# Substitutions in a minibinder against bacterial arsenate reductase

The target was a bacterial arsenate reductase, an enzyme that reduces arsenate to arsenite. The site was a mostly helical surface, bordered by loops and a short piece of strand.

Target sequence: MSQPTLFGIPNCDTVRKARKWLDDQGLAHEFVDLRADTPSARKISEWLLAVGSERLVNRRSTTFKQLSEGDKAALEGGDTVSVLQAQPTLIKRPVLEWNDRVSVGFKAEEYGRLFNI

Starting minibinder, 93 residues: SEELADEHFELILKSIAEMDELFKFRKEQGLKPEISDSLDRIISEAYHLAKAVKSIEAKGLLDKYMGKVKQAIKIAKELNAELEKLIKLAKKQ

Here is the predicted structure of the unmutated complex.
């Protein structure tokens, strides 16, 4: 049985909450730092297929607010993967991969359902 | 054989753009159940197809499984054609 994988930025509050929740449940997990290990375009495309760009893109971040109008338009259209790969902080955190499922953000109720707890 | 994996990936990127257009329709206007059901099926098929090709590529097996990668390209083209039809149907609803 594979371990769940959590993708995020270590200092992010939602990531810390998700990791603490997993630890409190005794659930081992792998953690991948999005800035240290930038996801491949193929990985990002899998996330987009699983949850859609509306859920995956962090539109509240400073990074998003500082994007050019061209890059903002690309996030709503056919260049989303390239923009997210170039600036991984645009990816909503954490991303959880578990049992061929992808979730973004942390809510204890959702994690409880994903892990049958 | 890397060229085939890249061709497949470009088709997946096209699918994502077409799905995003349908997601906008769904958010703004809703989608009739038959369109929504077809979209969900296509998303699931595209997801598993992309993972399969990525797994072959990551293991360095593109040459060994070239036939499967070519079939994945054919399927991806068919999924794109289906998405284009769904977009047209959504515009008429």
């Amino acid at each position: 049985m594979s371990q769940p994988t959590l993708f995020g930025i270590p200092n992010c509050d939602t990531v810390r909450k998700a990791r603490k929740w997993l630890d409190d449940q005794g659930l081992a997990h792998e953690f991948v730092d999005l800035r240290a290990d930038t996801p491949s375009a193929r990985k990002i495309s899998e996330w987009l297929l699983a949850v859609g760009s509306e859920r995956l893109v962090n539109r509240r971040s400073t990074t998003f607010k500082q994007l050019s109008e061209g890059d903002k338009a690309a996030l709503e259209g056919g260049d989303t993967v390239s923009v997210l790969q170039a600036q991984p902080t645009l990816i909503k955190r954490p991303v959880l991969e578990w049992n061929d499922r992808v979730s973004v953000g942390f809510k204890a109720e959702e994690y409880g359902r994903l892990f049958n707890i | 054989s890397e060229e085939l994996a890249d061709e497949h990936f470009e088709l997946i990127l096209k699918s994502i753009a077409e799905m995003d257009e349908l997601f906008k329709f769904r958010k703004e206007q809703g989608l009739k159940p038959e369109i929504s059901d077809s979209l969900d099926r296509i998303i699931s098929e595209a997801y598993h197809l992309a993972k399969a090709v990525k797994s072959i590529e990551a293991k360095g097996l593109l040459d060994k499984y070239m036939g499967k990668v070519k079939q994945a390209i054919k399927i991806a083209k068919e999924l794109n054609a289906e998405l284009e039809k769904l977009i047209k149907l959504a515009k008429k609803q």

The site ran from target Ala41 to Glu54, with Gly77, Val81 and Asp100 to Val102 nearby, and the binder laid its first two helices against it. All structures and effects on binding were computed predictions, not measurements.

## 1. I12W

With I12W included, the binder was predicted to underperform the starting design. Binder Ile12, on helix 1, had only grazed target Ser45 and Leu49. The tryptophan candidate could not be placed reliably, perhaps because there was too little room for an indole.

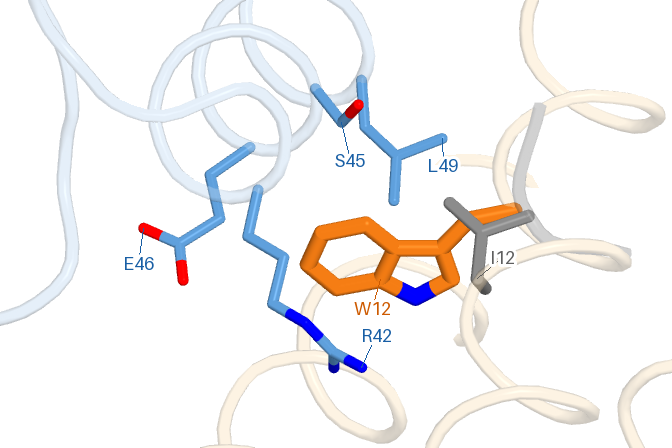
I12W beside target Arg42, Ser45, Glu46 and Leu49, with the old side chain gray, the new one orange and target residues blue. Throughout, dashed lines are the polar contacts of just the one model drawn; some don't hold up in repeat predictions, and the text doesn't count them.

## 2. E57R

Under E57R, predicted affinity moved downward. Binder Glu57, on helix 2, had packed against target Arg42 and formed a salt bridge with it. Reversing the charge probably turned attraction into repulsion, and no convincing complex emerged.

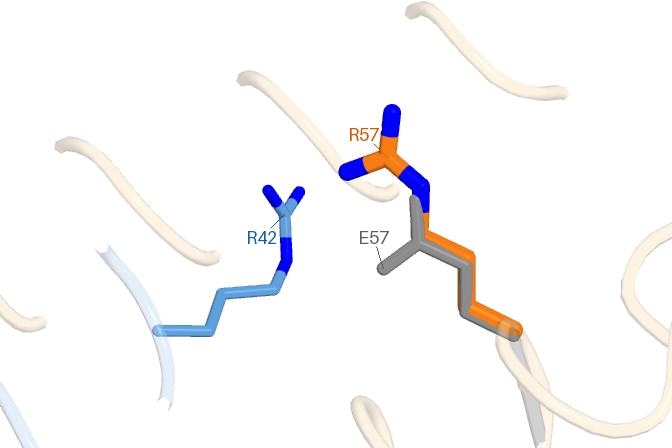
E57R laid onto the earlier pose, with target Arg42.

## 3. M19L

When introduced into helix 1, M19L severely impaired modelled binding. Binder Met19 had rested on target Leu49, whereas the leucine candidate had no dependable pose. Leucine is also hydrophobic, but its shorter, branched chain may not reproduce methionine's reach.

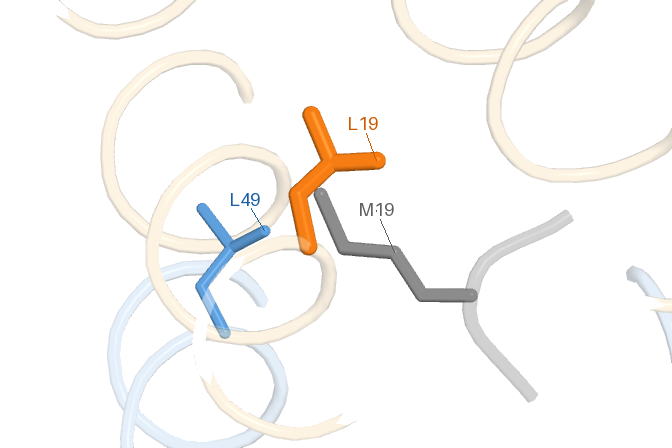
M19L superimposed on the earlier pose, with target Leu49.

## 4. D20S

Following D20S, computed affinity fell sharply relative to the start. Binder Asp20, on helix 1, had hydrogen-bonded to target Ser53. Serine left the binding mode uncertain, possibly because a short hydroxyl side chain is a poor stand-in for a carboxylate.

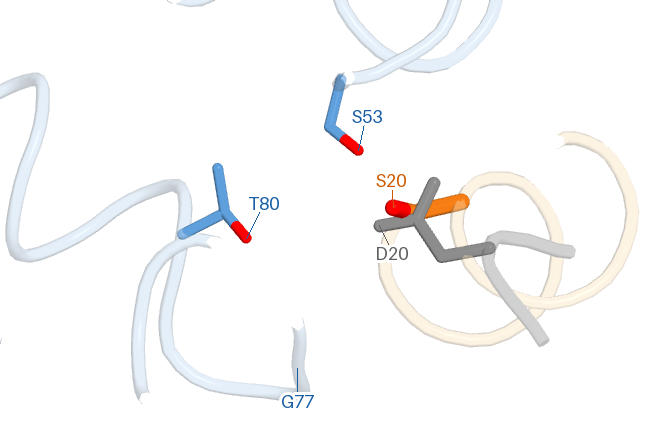
D20S on the earlier pose, with target Ser53, Gly77 and Thr80.

## 5. K27F

With K27F, predicted binding came out weaker than for the start. Binder Lys27, on helix 1, had lain against target Glu54, an acidic neighbour that presumably suits an amine better than an aromatic ring. This candidate found no well-defined position on the target.

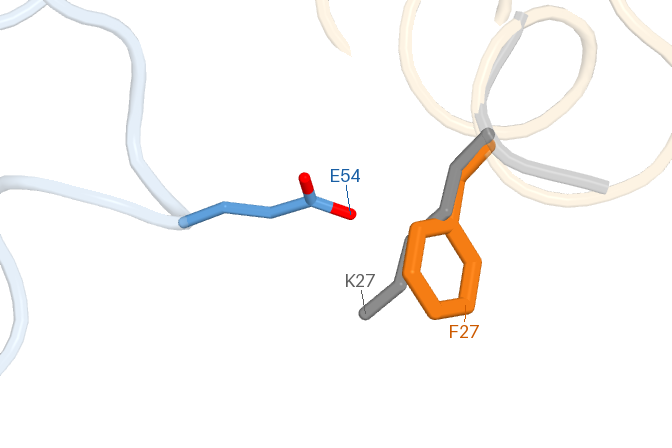
K27F overlaid on the earlier pose, with target Glu54.

## 6. M19F

Carrying M19F, the binder was expected to fall far short of the start. Binder Met19 had packed against target Leu49, but phenylalanine gave no trustworthy arrangement. Since both a branched chain and a ring did badly, methionine's slender flexibility seemed to matter.

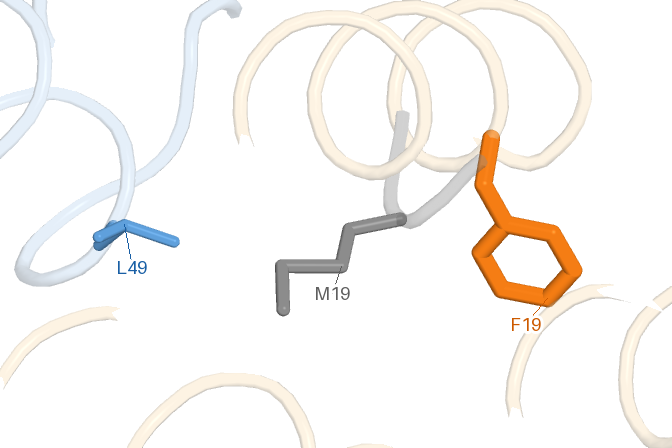
M19F placed on the earlier pose, with target Leu49.

## 7. F9D

Under F9D, modelled affinity dropped steeply. Binder Phe9, on helix 1, had covered target Ala41, Arg42 and Ser45. The aspartate candidate could not be positioned with confidence, suggesting that a negative charge near the arginine was no replacement for the ring's packing.

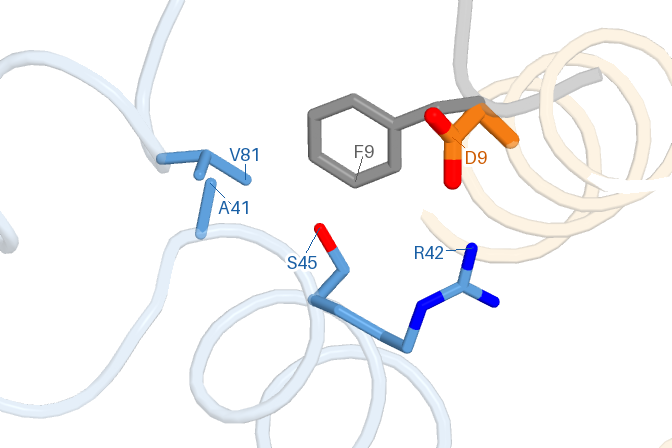
F9D with target Ala41, Arg42, Ser45 and Val81.

## 8. I12V

Introducing I12V greatly improved predicted binding, and this candidate became the best design so far. Binder Val12 brushed target Ser45 and Leu49 just as isoleucine had, so the contacts did not explain the gain. Taken with the tryptophan result, it suggested that less bulk here lets helix 1 seat more comfortably.

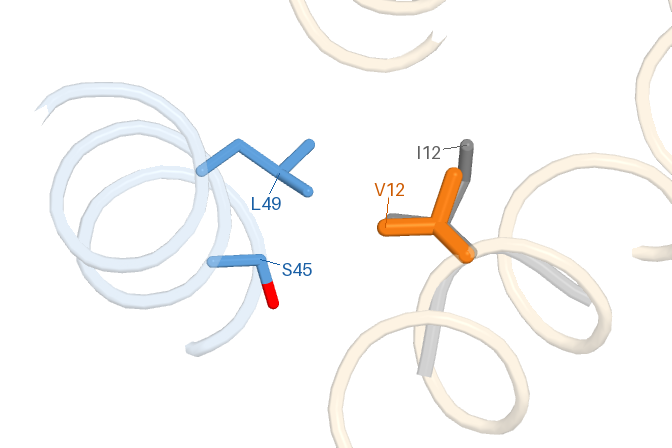
I12V with target Ser45 and Leu49.

## 9. K54N

Following K54N, computed affinity rose far above that of the I12V design, and both substitutions were carried forward. Binder Lys54, on helix 2, had formed a salt bridge with target Glu46 but sat near the like charge of target Lys43. Asn54 instead hydrogen-bonded to Glu46 and packed against target Arg42, while binder His48 gained contact with target Asp100. The neutral amide probably relieved repulsion while keeping a polar partner.

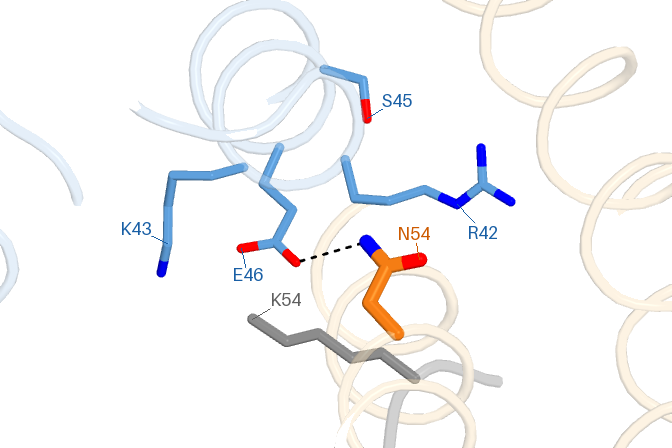
K54N with target Arg42, Lys43, Ser45 and Glu46.

## 10. A5Q

With A5Q, modelled binding came out much weaker than for the best design so far, I12V+K54N. Binder Ala5, on helix 1, had lightly touched target Arg42. Gln5 held no lasting contact, and binder Phe9 lost its packing against target Ser45, so the longer side chain may have shifted the helix.

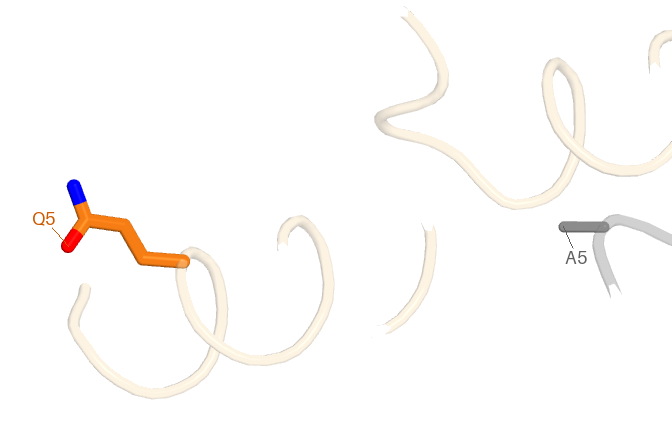
A5Q with the old binder laid onto the new pose and no target residue close enough to draw.

## 11. D20T

With D20T in place, the binder was predicted to trail the best design so far by a wide margin. Binder Asp20 had hydrogen-bonded to both the backbone and side chain of target Ser53. Thr20 made no consistent contact, and binder Phe9 again came off target Ser45. Like serine, threonine apparently could not supply the carboxylate's anchoring.

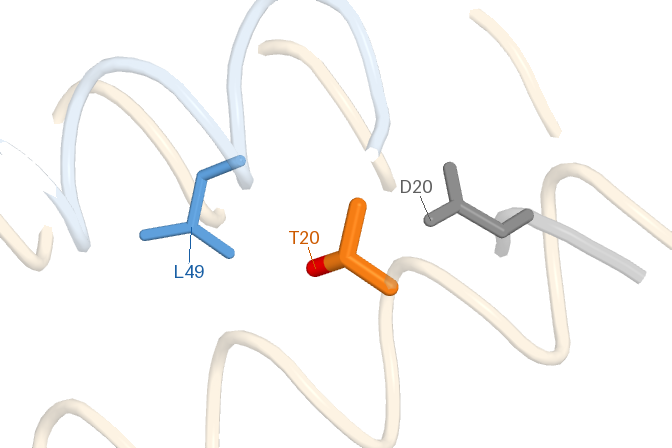
D20T with target Leu49, the old binder overlaid on the new pose.

## 12. F9L

Under F9L, expected affinity declined. Binder Leu9 kept the packing against target Arg42 but gave up Ala41 and Ser45. Binder Ala5 and Asn54 gained backbone-mediated hydrogen bonds with that arginine, while binder Glu57 lost its salt bridge to it. Leucine probably offered too little surface to replace the ring.

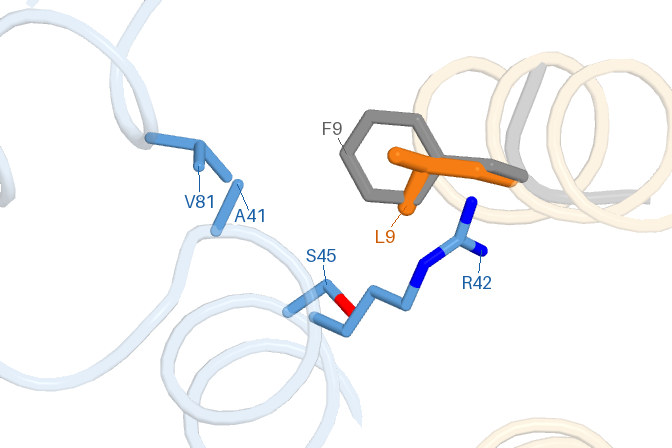
F9L beside target Ala41, Arg42, Ser45 and Val81.

## 13. F23M

Introducing F23M had essentially no effect on predicted binding, and it was not kept. Binder Met23, on helix 1, lay against target Val51 and Gly52 as phenylalanine had, apparently a like-for-like exchange. An added hydrogen bond from binder Asn54 to the backbone of target Arg42 brought no evident benefit.

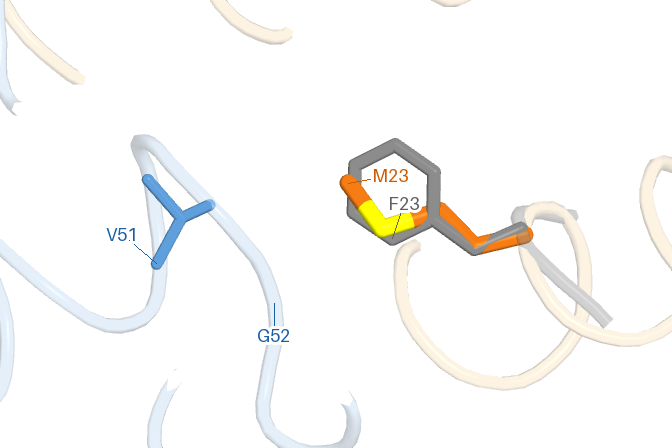
F23M with target Val51 and Gly52.

## 14. I56A

Following I56A, computed affinity decreased greatly against the best design so far. Binder Ile56, on helix 2, had no persistent target contact, yet the alanine candidate lacked a credible pose. The contacts did not explain this, though the isoleucine may support the binder's own fold.

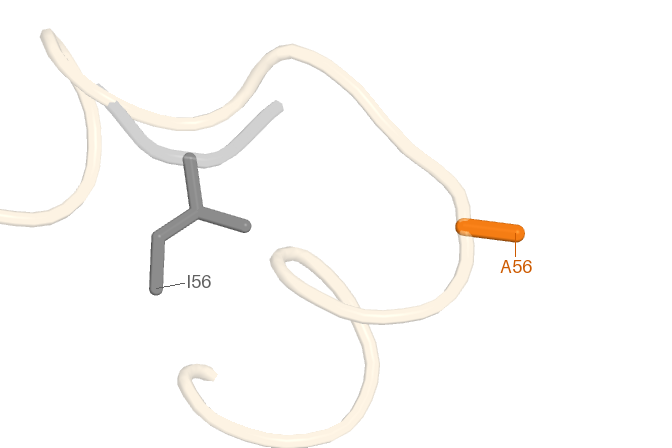
I56A laid onto the earlier pose, with no target residue near enough to show.

## 15. F23V

With F23V, modelled binding came out about equal to the best design so far, which remained I12V+K54N. Binder Val23 no longer reached target Val51 and Gly52, while binder Tyr47 picked up packing against target Leu49. Either the ring had contributed little or the new contact made up for it.

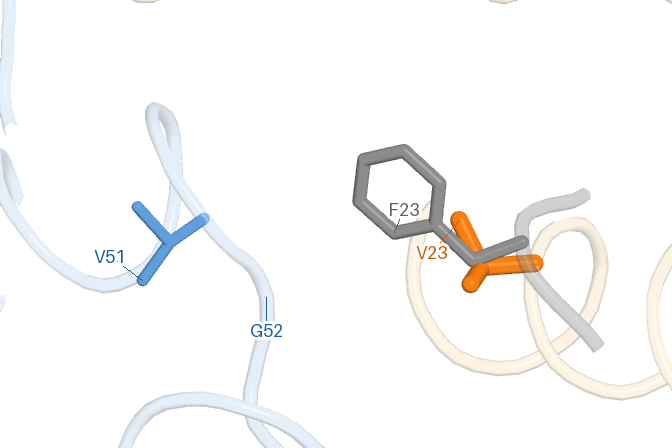
F23V shown with target Val51 and Gly52.

## 16. Y47L

Carrying Y47L, the binder was expected to bind far less well than the best design so far. Binder Tyr47, on helix 2, had spanned target Glu46, Ala50, Asp100 and Val102, of which Leu47 reached only Glu46. Binder Phe9 and His48 also lost their respective contacts with target Ser45 and Asp100. Bridging the target's helix and strand probably needed tyrosine's length and breadth.

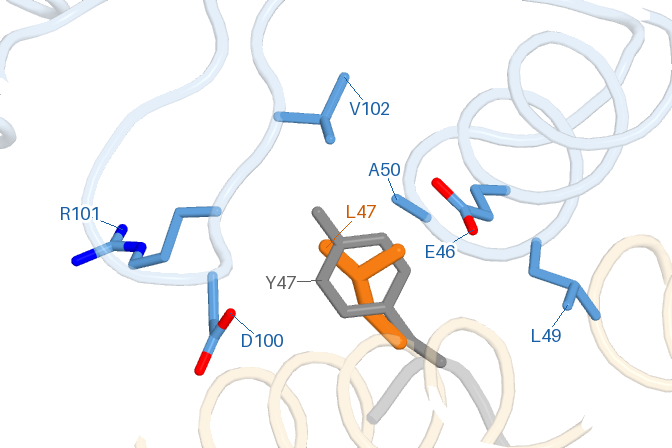
Y47L with target Glu46, Leu49, Ala50, Asp100, Arg101 and Val102.

## 17. F23R

Under F23R, predicted affinity moved upward, and the substitution was kept. Binder Arg23 preserved the packing against target Val51 and Gly52 and added hydrogen bonds to the backbone of target Leu49 and Ala50. Carbonyls at the end of a helix often lack partners, so the guanidinium probably supplied something that phenylalanine, methionine and valine could not.

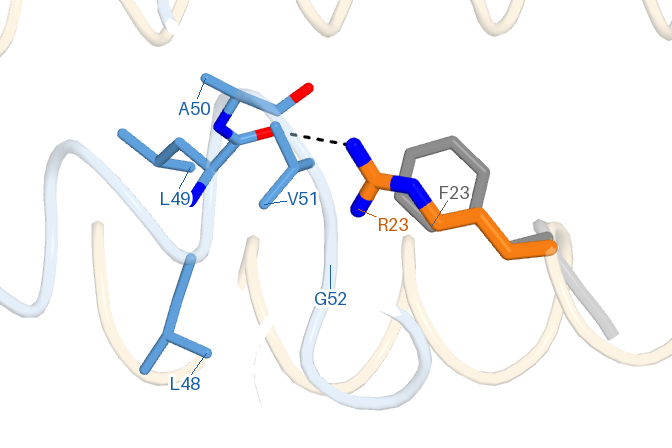
F23R with target Leu48, Leu49, Ala50, Val51 and Gly52.

## The best design overall

The best design carried I12V+F23R+K54N. It was predicted to bind far better than the start, and its interface was modelled with confidence.

Final sequence: SEELADEHFELVLKSIAEMDELRKFRKEQGLKPEISDSLDRIISEAYHLAKAVNSIEAKGLLDKYMGKVKQAIKIAKELNAELEKLIKLAKKQ

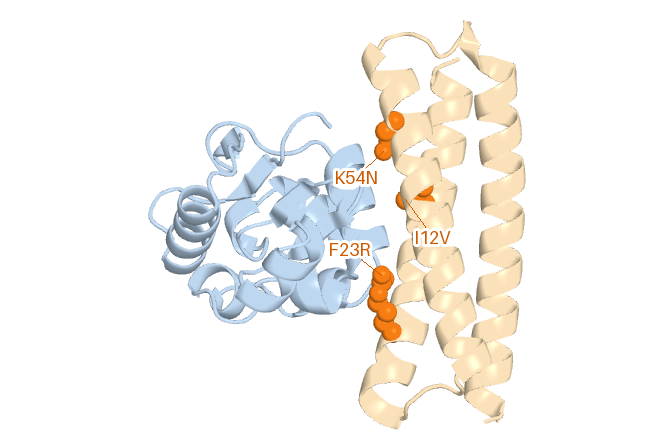
The whole final complex, with the target pale blue, the binder pale orange and the side chains that differ from the start as orange spheres.

## What this target wants from a binder

The predictions favored a closely fitted hydrophobic stripe on binder helix 1: an aromatic Phe9 over target Ala41, Arg42 and Ser45, with a small Val12 and a flexible Met19 against target Leu49. Binder Leu13, Ile16 and, on helix 2, Ala46 added packing but were never varied. The large ring of binder Tyr47 extended the interface to the target's strand.

Around that packing, they favored matched polar groups. On the binder these were a carboxylate at 20 for target Ser53, a long hydrogen-bond donor at 23 for the backbone of target Leu49 and Ala50, lysine at 27 for target Glu54, a neutral amide at 54 for target Glu46, and an acid at 57 for target Arg42.

They disfavored positive charge facing target Arg42 and Lys43, extra bulk at binder positions 5 and 12, short hydroxyl side chains at 20, phenylalanine at 27 and loss of the rings at 9 and 47. Even hydrophobic replacements for binder Met19 carried a large predicted cost, as did trimming binder Ile56, which had no steady contact with the target.